User: The target is a metalloregulator ArsR/SmtB family transcription factor from Gammaproteobacteria.

Target sequence: MLVDFFKCLSDETRLALITLIFQEEELCVCELVEALDIHQAKISRHLSLLRKHHILQDIKDKQWVFYRIHPELAPWAKAVIARVVKENQRNIDSAIRKLNQMGERPVRQQTCCK

Starting binder: SAQARFYRRMRRKARQGDPGAPILLEAADEGKALLRRQGLDSPRNLDRFYRNAENAYKTIARRFFPQFAN

Computed backbone of the complex, before any changes:
């Protein structure tokens, strides 16, 4: 698990997923697809890998699945993600603008996450 | 060794002003300490850990700090 943390960060798609989820606290697949403009199949595959390595945790709420940074992720690993987010705010803000174009929380999640 | 290569590269990038280098240096030290505490610090695991840390640095630099990516 911890041996592979940096491997999980060694992909631009996974890095984008991790940083956006860290900033927004929790997101569903359709929000990630829209914000990053990446095919759902690719995003789902990377989310599965990140869940397997306990970087993300999925939360099921009725028919919806949301992803958040795993609450048991080691503090040093969370600190790495936090620093990357802080140093990369411009790119994260671009993805957040796309999310905001979908509507405000919580309504956009209810509409998008079918 | 992968550890020696990682530290040599990160120290060089830190001297060049790359903000990603101090992030990775601090994280690698803490991660190694945790691996040791859990008994997961075999030579094979440490080699993989530092190779992955160097690759993570390259990914972060390429995406976020391209002036330091080389």
């Amino acid at each position: 698990m911890l041996v592979d943390f940096f491997k999980c960060l060694s992909d631009e798609t996974r890095l984008a997923l991790i940083t956006l989820i860290f900033q927004e606290e929790e997101l569903c697949v359709c929000e990630l697809v829209e914000a990053l403009d990446i095919h759902q199949a690719k995003i789902s595959r990377h989310l599965s890998l990140l869940r397997k390595h306990h970087i993300l945790q999925d939360i099921k709420d009725k028919q919806w699945v949301f992803y958040r940074i795993h609450p048991e992720l080691a503090p040093w690993a969370k600190a790495v993600i936090a620093r990357v987010v802080k140093e990369n705010q411009r790119n994260i803000d671009s993805a957040i603008r796309k999310l905001n174009q979908m509507g405000e929380r919580p309504v956009r999640q209810q509409t998008c996450c079918k | 060794s992968a550890q020696a290569r990682f530290y040599r590269r990160m120290r060089r990038k830190a001297r060049q002003g790359d903000p990603g280098a101090p992030i990775l240096l601090e994280a690698a030290d803490e991660g190694k300490a945790l691996l040791r505490r859990q008994g997961l610090d075999s030579p094979r695991n440490l080699d993989r850990f530092y190779r992955n840390a160097e690759n993570a640095y390259k990914t972060i630099a390429r995406r976020f700090f391209p002036q330091f990516a080389n």

All structures and binding effects here are predicted by computation, not measured.

What happens with L to F at position 34, L to E at 35 and N to R at 52 in the binder?

Advisor: Predicted affinity is lower, so the starting binder remains the working design. Originally, L34 touches target L2 and W76, L35 meets target L2 and V3, and N52 lies against target F6 and K7. The variant cannot be placed reliably, leaving the cause unclear.

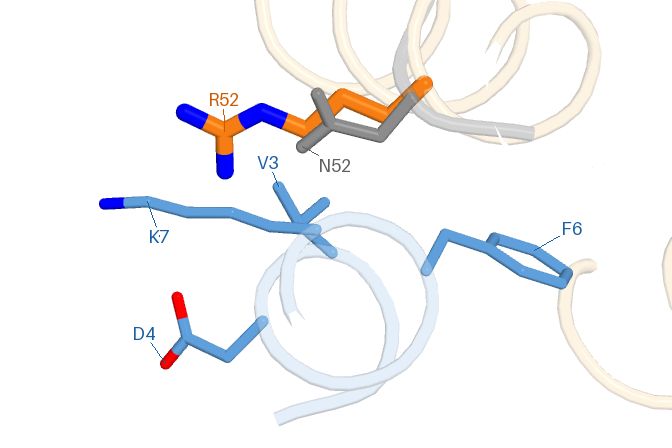
N to R at position 52, with the old side chain gray, the new one orange, and target V3, D4, F6 and K7 blue. Dashes in these pictures mark polar contacts in a single prediction; some don't hold up in repeat predictions, and the text doesn't count them.

User: What about E to V at position 30, N to E at 52 and F to V at 64?

Advisor: Predicted affinity is about the same, and none is kept. V30 still touches target W76, while E52 retains target K7 but loses F6. V64 trades target L15 and V84 for E87. New contacts from binder I60 and R63 to target V84 and N91 may offset the losses.

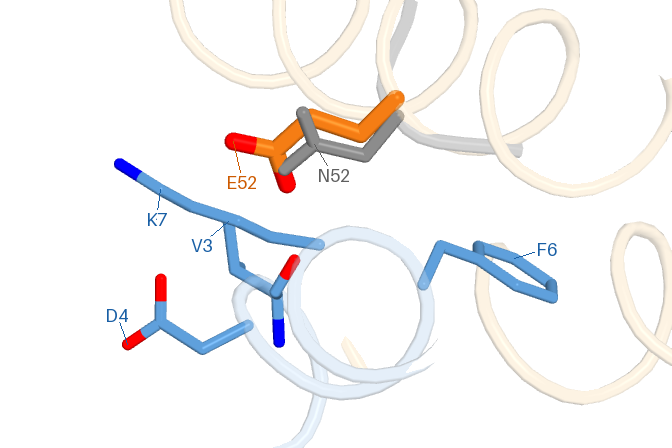
N to E at position 52, with target V3, D4, F6 and K7.

User: And L to D at position 34?

Advisor: This is expected to enhance affinity greatly, and it becomes the working design. Leucine simply rests against target L2 and W76. Aspartate keeps the L2 contact and hydrogen bonds to W76, whose ring NH is a natural partner for a carboxylate. That bond plausibly drives the gain, perhaps helped by binder F49 also reaching target W76.

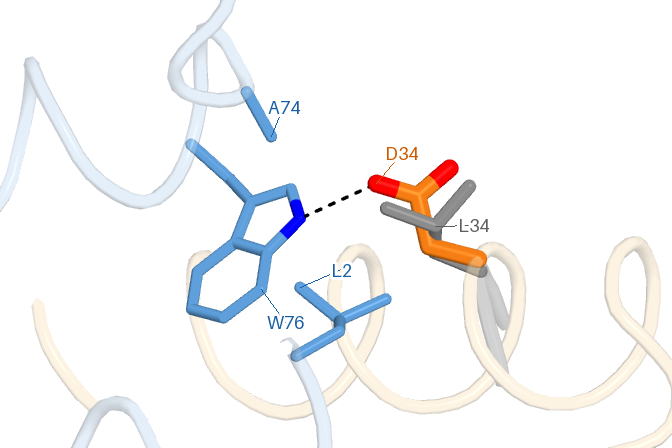
L to D at position 34, with target L2, A74 and W76.

User: How does G to M at position 31 fare?

Advisor: It is inferior by the score and is dropped. Glycine only grazes target W76, whereas methionine reaches L2, F6 and W76. However, binder D34 loses target L2 and binder F49 loses target W76, suggesting that the added bulk displaces its neighbours.

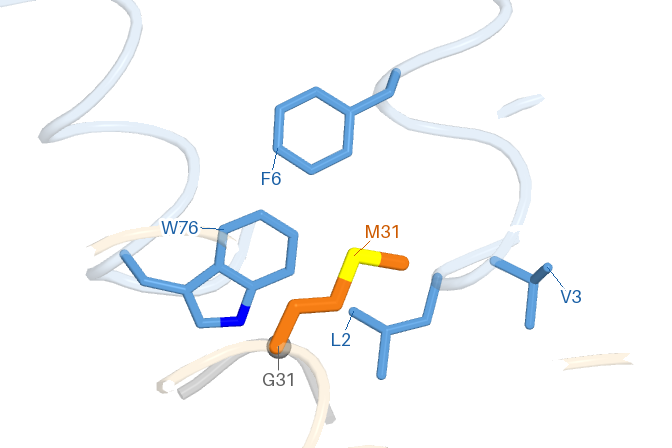
G to M at position 31, with target L2, V3, F6 and W76.

User: What about D to L at position 34, N to I at 45 and N to T at 55?

Advisor: Predicted affinity is far lower, so D34 stays. Leucine touches target L2 but cannot hydrogen bond to W76. Binder I45 largely loses target V3, while T55 moves against target S10. The missing bond is a likely cause, though the other substitutions may contribute.

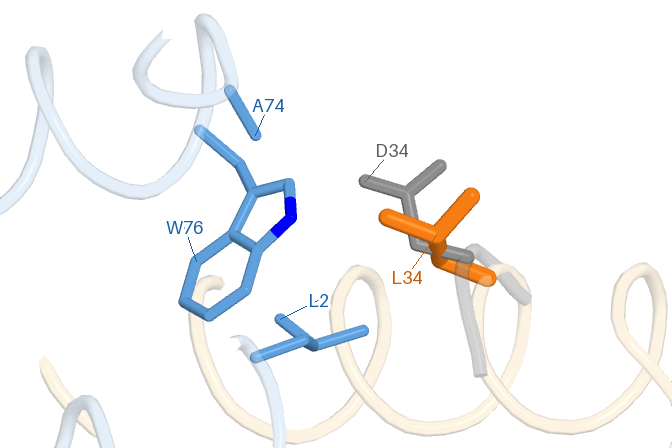
D to L at position 34, with target L2, A74 and W76.

User: And L to F at position 40, I to V at 60 and F to L at 64?

Advisor: This design is less likely to bind, by the model, and is set aside. Binder loop position 40 shifts from target V3 to M1. The smaller V60 and L64 both lose target L15 and most or all contact with V84. Thinner hydrophobic packing may be responsible, but no substitution is isolated.

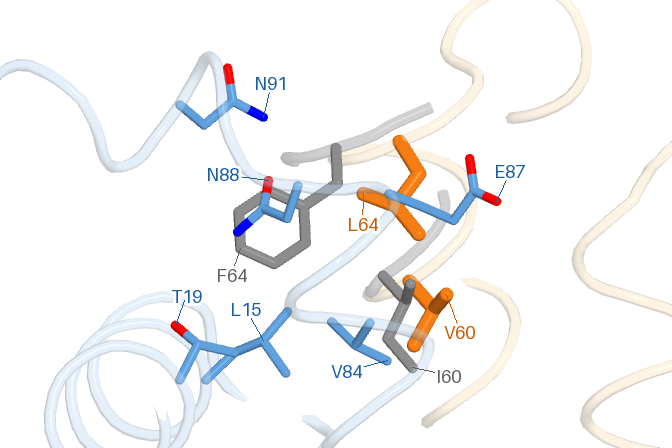
F to L at position 64 and I to V at 60, with target L15, V84, E87 and N88.

User: What does R to L at position 48 do?

Advisor: It is expected to reduce affinity, so R48 stays. Arginine forms a salt bridge with target D4, while leucine merely brushes target V3. Losing that charge pair is the simplest explanation.

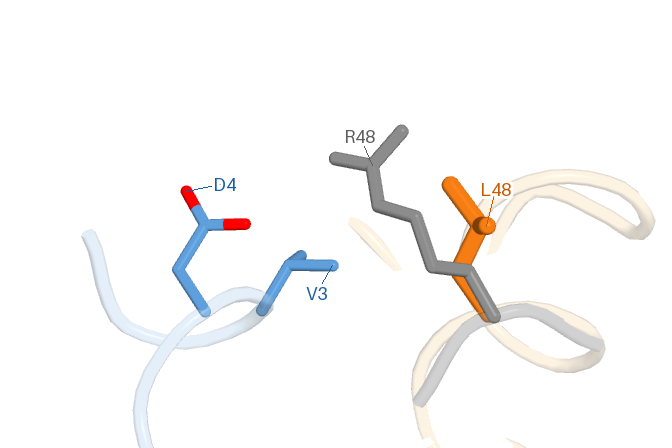
R to L at position 48, with target V3 and D4.

User: How about D to W at position 34, L to M at 35 and F to L at 49?

Advisor: The combination is far inferior by the score and is discarded. W34 lacks the hydrogen bond to target W76, and M35 keeps target V3 but loses L2. Where F49 spans target V3, F6 and W76, L49 reaches only F6. Any of these losses could matter.

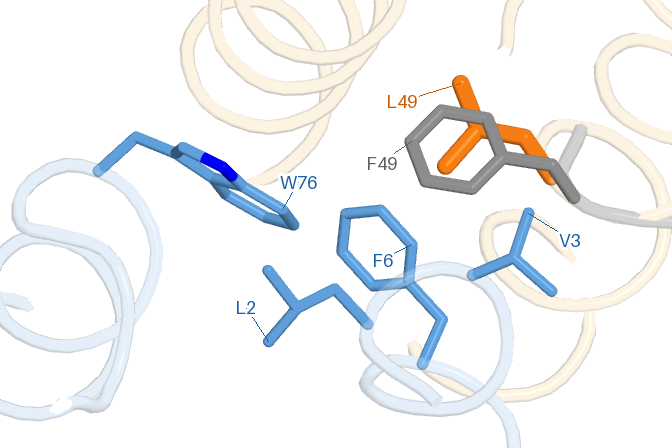
F to L at position 49, with target L2, V3, F6 and W76.

User: And E to Q at position 30, G to R at 31 and A to G at 56?

Advisor: Binding is much less likely, by the model, and the working design stands. Its E30 and, faintly, G31 touch target W76, while A56 sits against target F6 and L9. The variant has no dependable structure with the target. Arginine might crowd the interface and glycine might loosen the third helix, but both are conjecture.

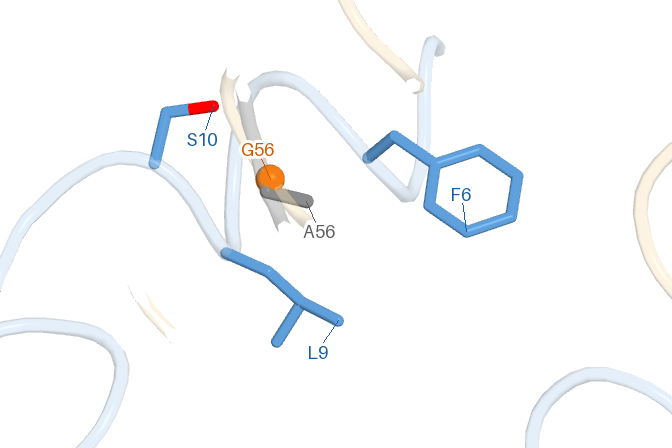
A to G at position 56, with target F6, L9 and S10.

User: What about P to I at position 19?

Advisor: Predicted affinity is essentially unchanged, and proline stays. Its backbone hydrogen bond to target R83 gives way to glancing contacts with R83 and E87, suggesting that this bond contributes little.

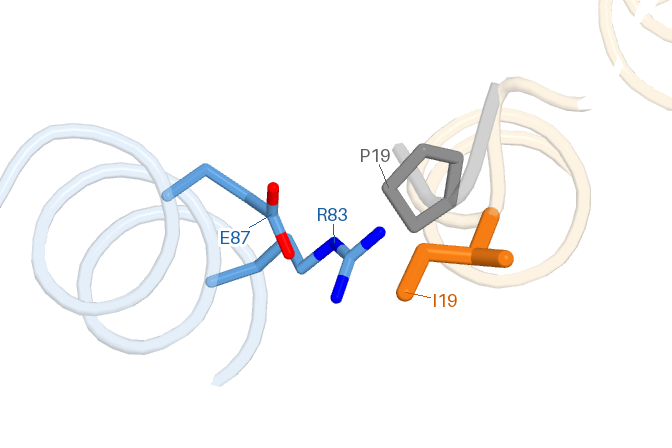
P to I at position 19, with target R83 and E87.

User: And N to D at position 55?

Advisor: The designs are about level by the score, so N55 remains. Both side chains only skim target S10, which probably leaves the new charge little to act on.

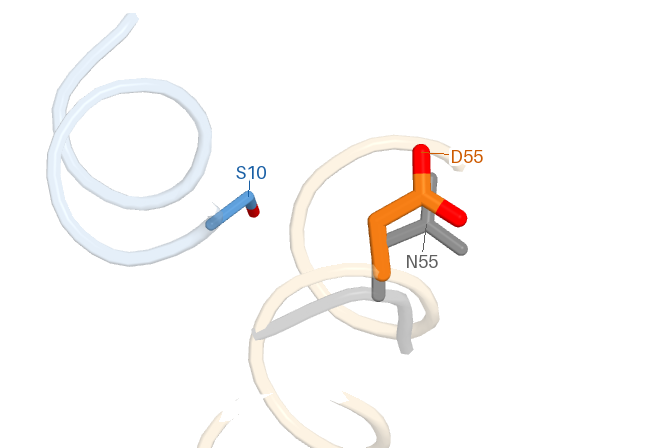
N to D at position 55, with target S10.

User: What does N to R at position 52 do alone?

Advisor: It is expected to reduce affinity sharply and is not kept. Arginine retains the contacts with target F6 and K7 and gains a salt bridge to D4, but binder R48 loses its own bridge there. It also brings positive charge near target K7. Competition and repulsion may outweigh the new pairing.

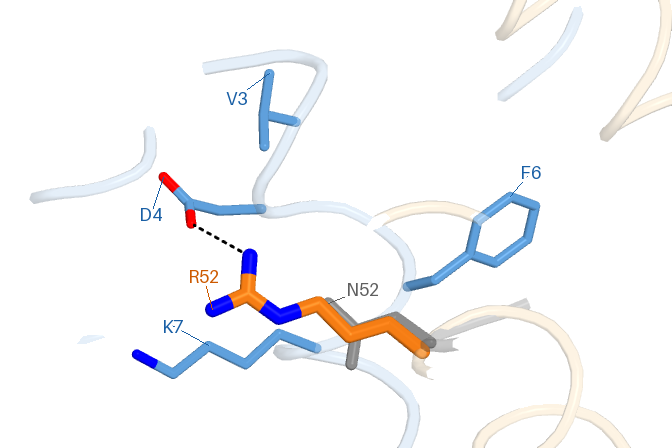
N to R at position 52, with target V3, D4, F6 and K7.

User: How about L to G at position 24, A to K at 56 and F to H at 65?

Advisor: Predicted affinity is much lower, and none carries forward. In the working design, L24 touches target V80, F65 meets target E87 and N88, and A56 fits against target F6 and L9 with a backbone hydrogen bond to S10. Lysine may be too large there, but without a trustworthy binding arrangement the contacts cannot settle it.

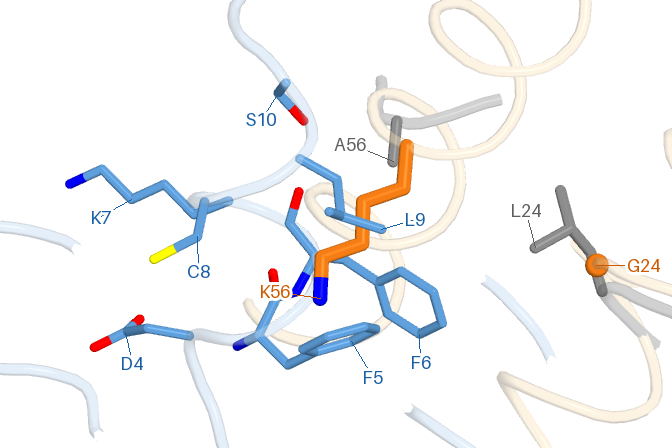
A to K at position 56 and L to G at 24, overlaid on the earlier design's pose, with target F6, K7, L9 and S10.

User: And R to E at position 9, E to L at 54 and F to Y at 65?

Advisor: Predicted affinity is higher, and all three join the working design. Tyrosine gives up target E87 but stays against N88 and adds a hydrogen bond to it, plausibly through its hydroxyl. Binder E26 also gains a salt bridge with target R83. Positions 9 and 54 make no consistent target contact before or after, yet could act indirectly, so tyrosine cannot take sole credit.

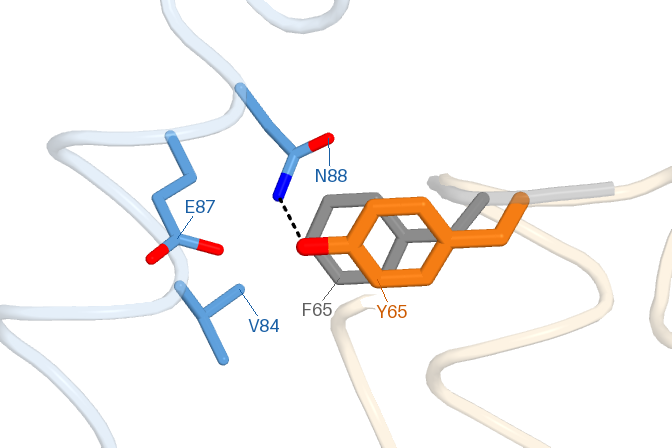
F to Y at position 65, with target V84, E87 and N88.

User: What about T to H at position 59?

Advisor: It is inferior by the score, so T59 stays. Threonine lies against target S10, D11 and E12, and histidine adds hydrogen bonds to E12 and the S10 backbone. However, binder I23, I60 and R63 lose contact with target V80, L15 and A16, respectively. The larger ring may gain its bonds at the expense of packing.

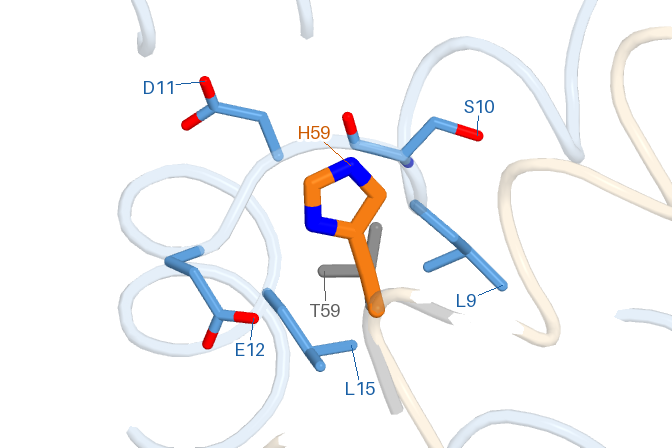
T to H at position 59, with target S10, D11, E12 and L15.

User: And D to N at position 34?

Advisor: The model makes this design far less likely to bind, so D34 is retained. Asparagine still touches target W76 but loses the hydrogen bond and the L2 contact. Because the side chains are similar in size, the charged carboxylate, a stronger acceptor, appears to be what matters.

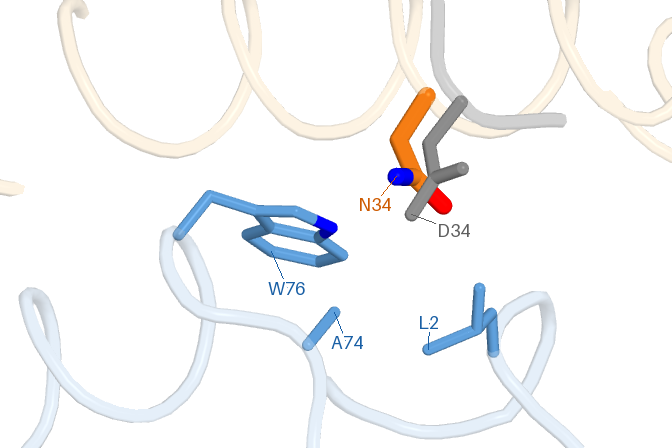
D to N at position 34, with target L2, A74 and W76.

User: Which design is best overall, and what does this target want?

Advisor: The best combines L to D at position 34 with R to E at 9, E to L at 54 and F to Y at 65. Its predicted affinity is far higher than the starting binder's, and its interface is modelled with confidence.

Final sequence: SAQARFYREMRRKARQGDPGAPILLEAADEGKADLRRQGLDSPRNLDRFYRNALNAYKTIARRFYPQFAN

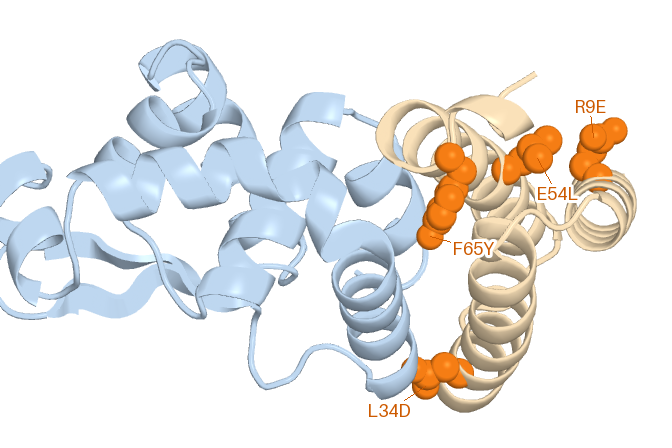
The whole final complex, with the target pale blue, the binder pale orange and side chains that differ from the start as orange spheres.

The predictions most clearly favor aspartate at binder position 34, hydrogen bonded to target W76, along with arginine at 48 paired with target D4. They also prefer glycine to methionine at 31 and threonine to histidine at 59.

Grouped substitutions give weaker support for leucine at 35 against target L2 and V3, an aromatic ring at 49 against target F6 and W76, alanine at 56 beside target F6, and tyrosine at 65 bonded to target N88. Hydrophobic binder residues I60 and F64 cover target L15 and V84, although one combination tolerates valine at 64.

The predictions disfavor removing the carboxylate at 34, placing arginine at 52 beside target K7, and adding bulk that gains contacts while displacing existing ones.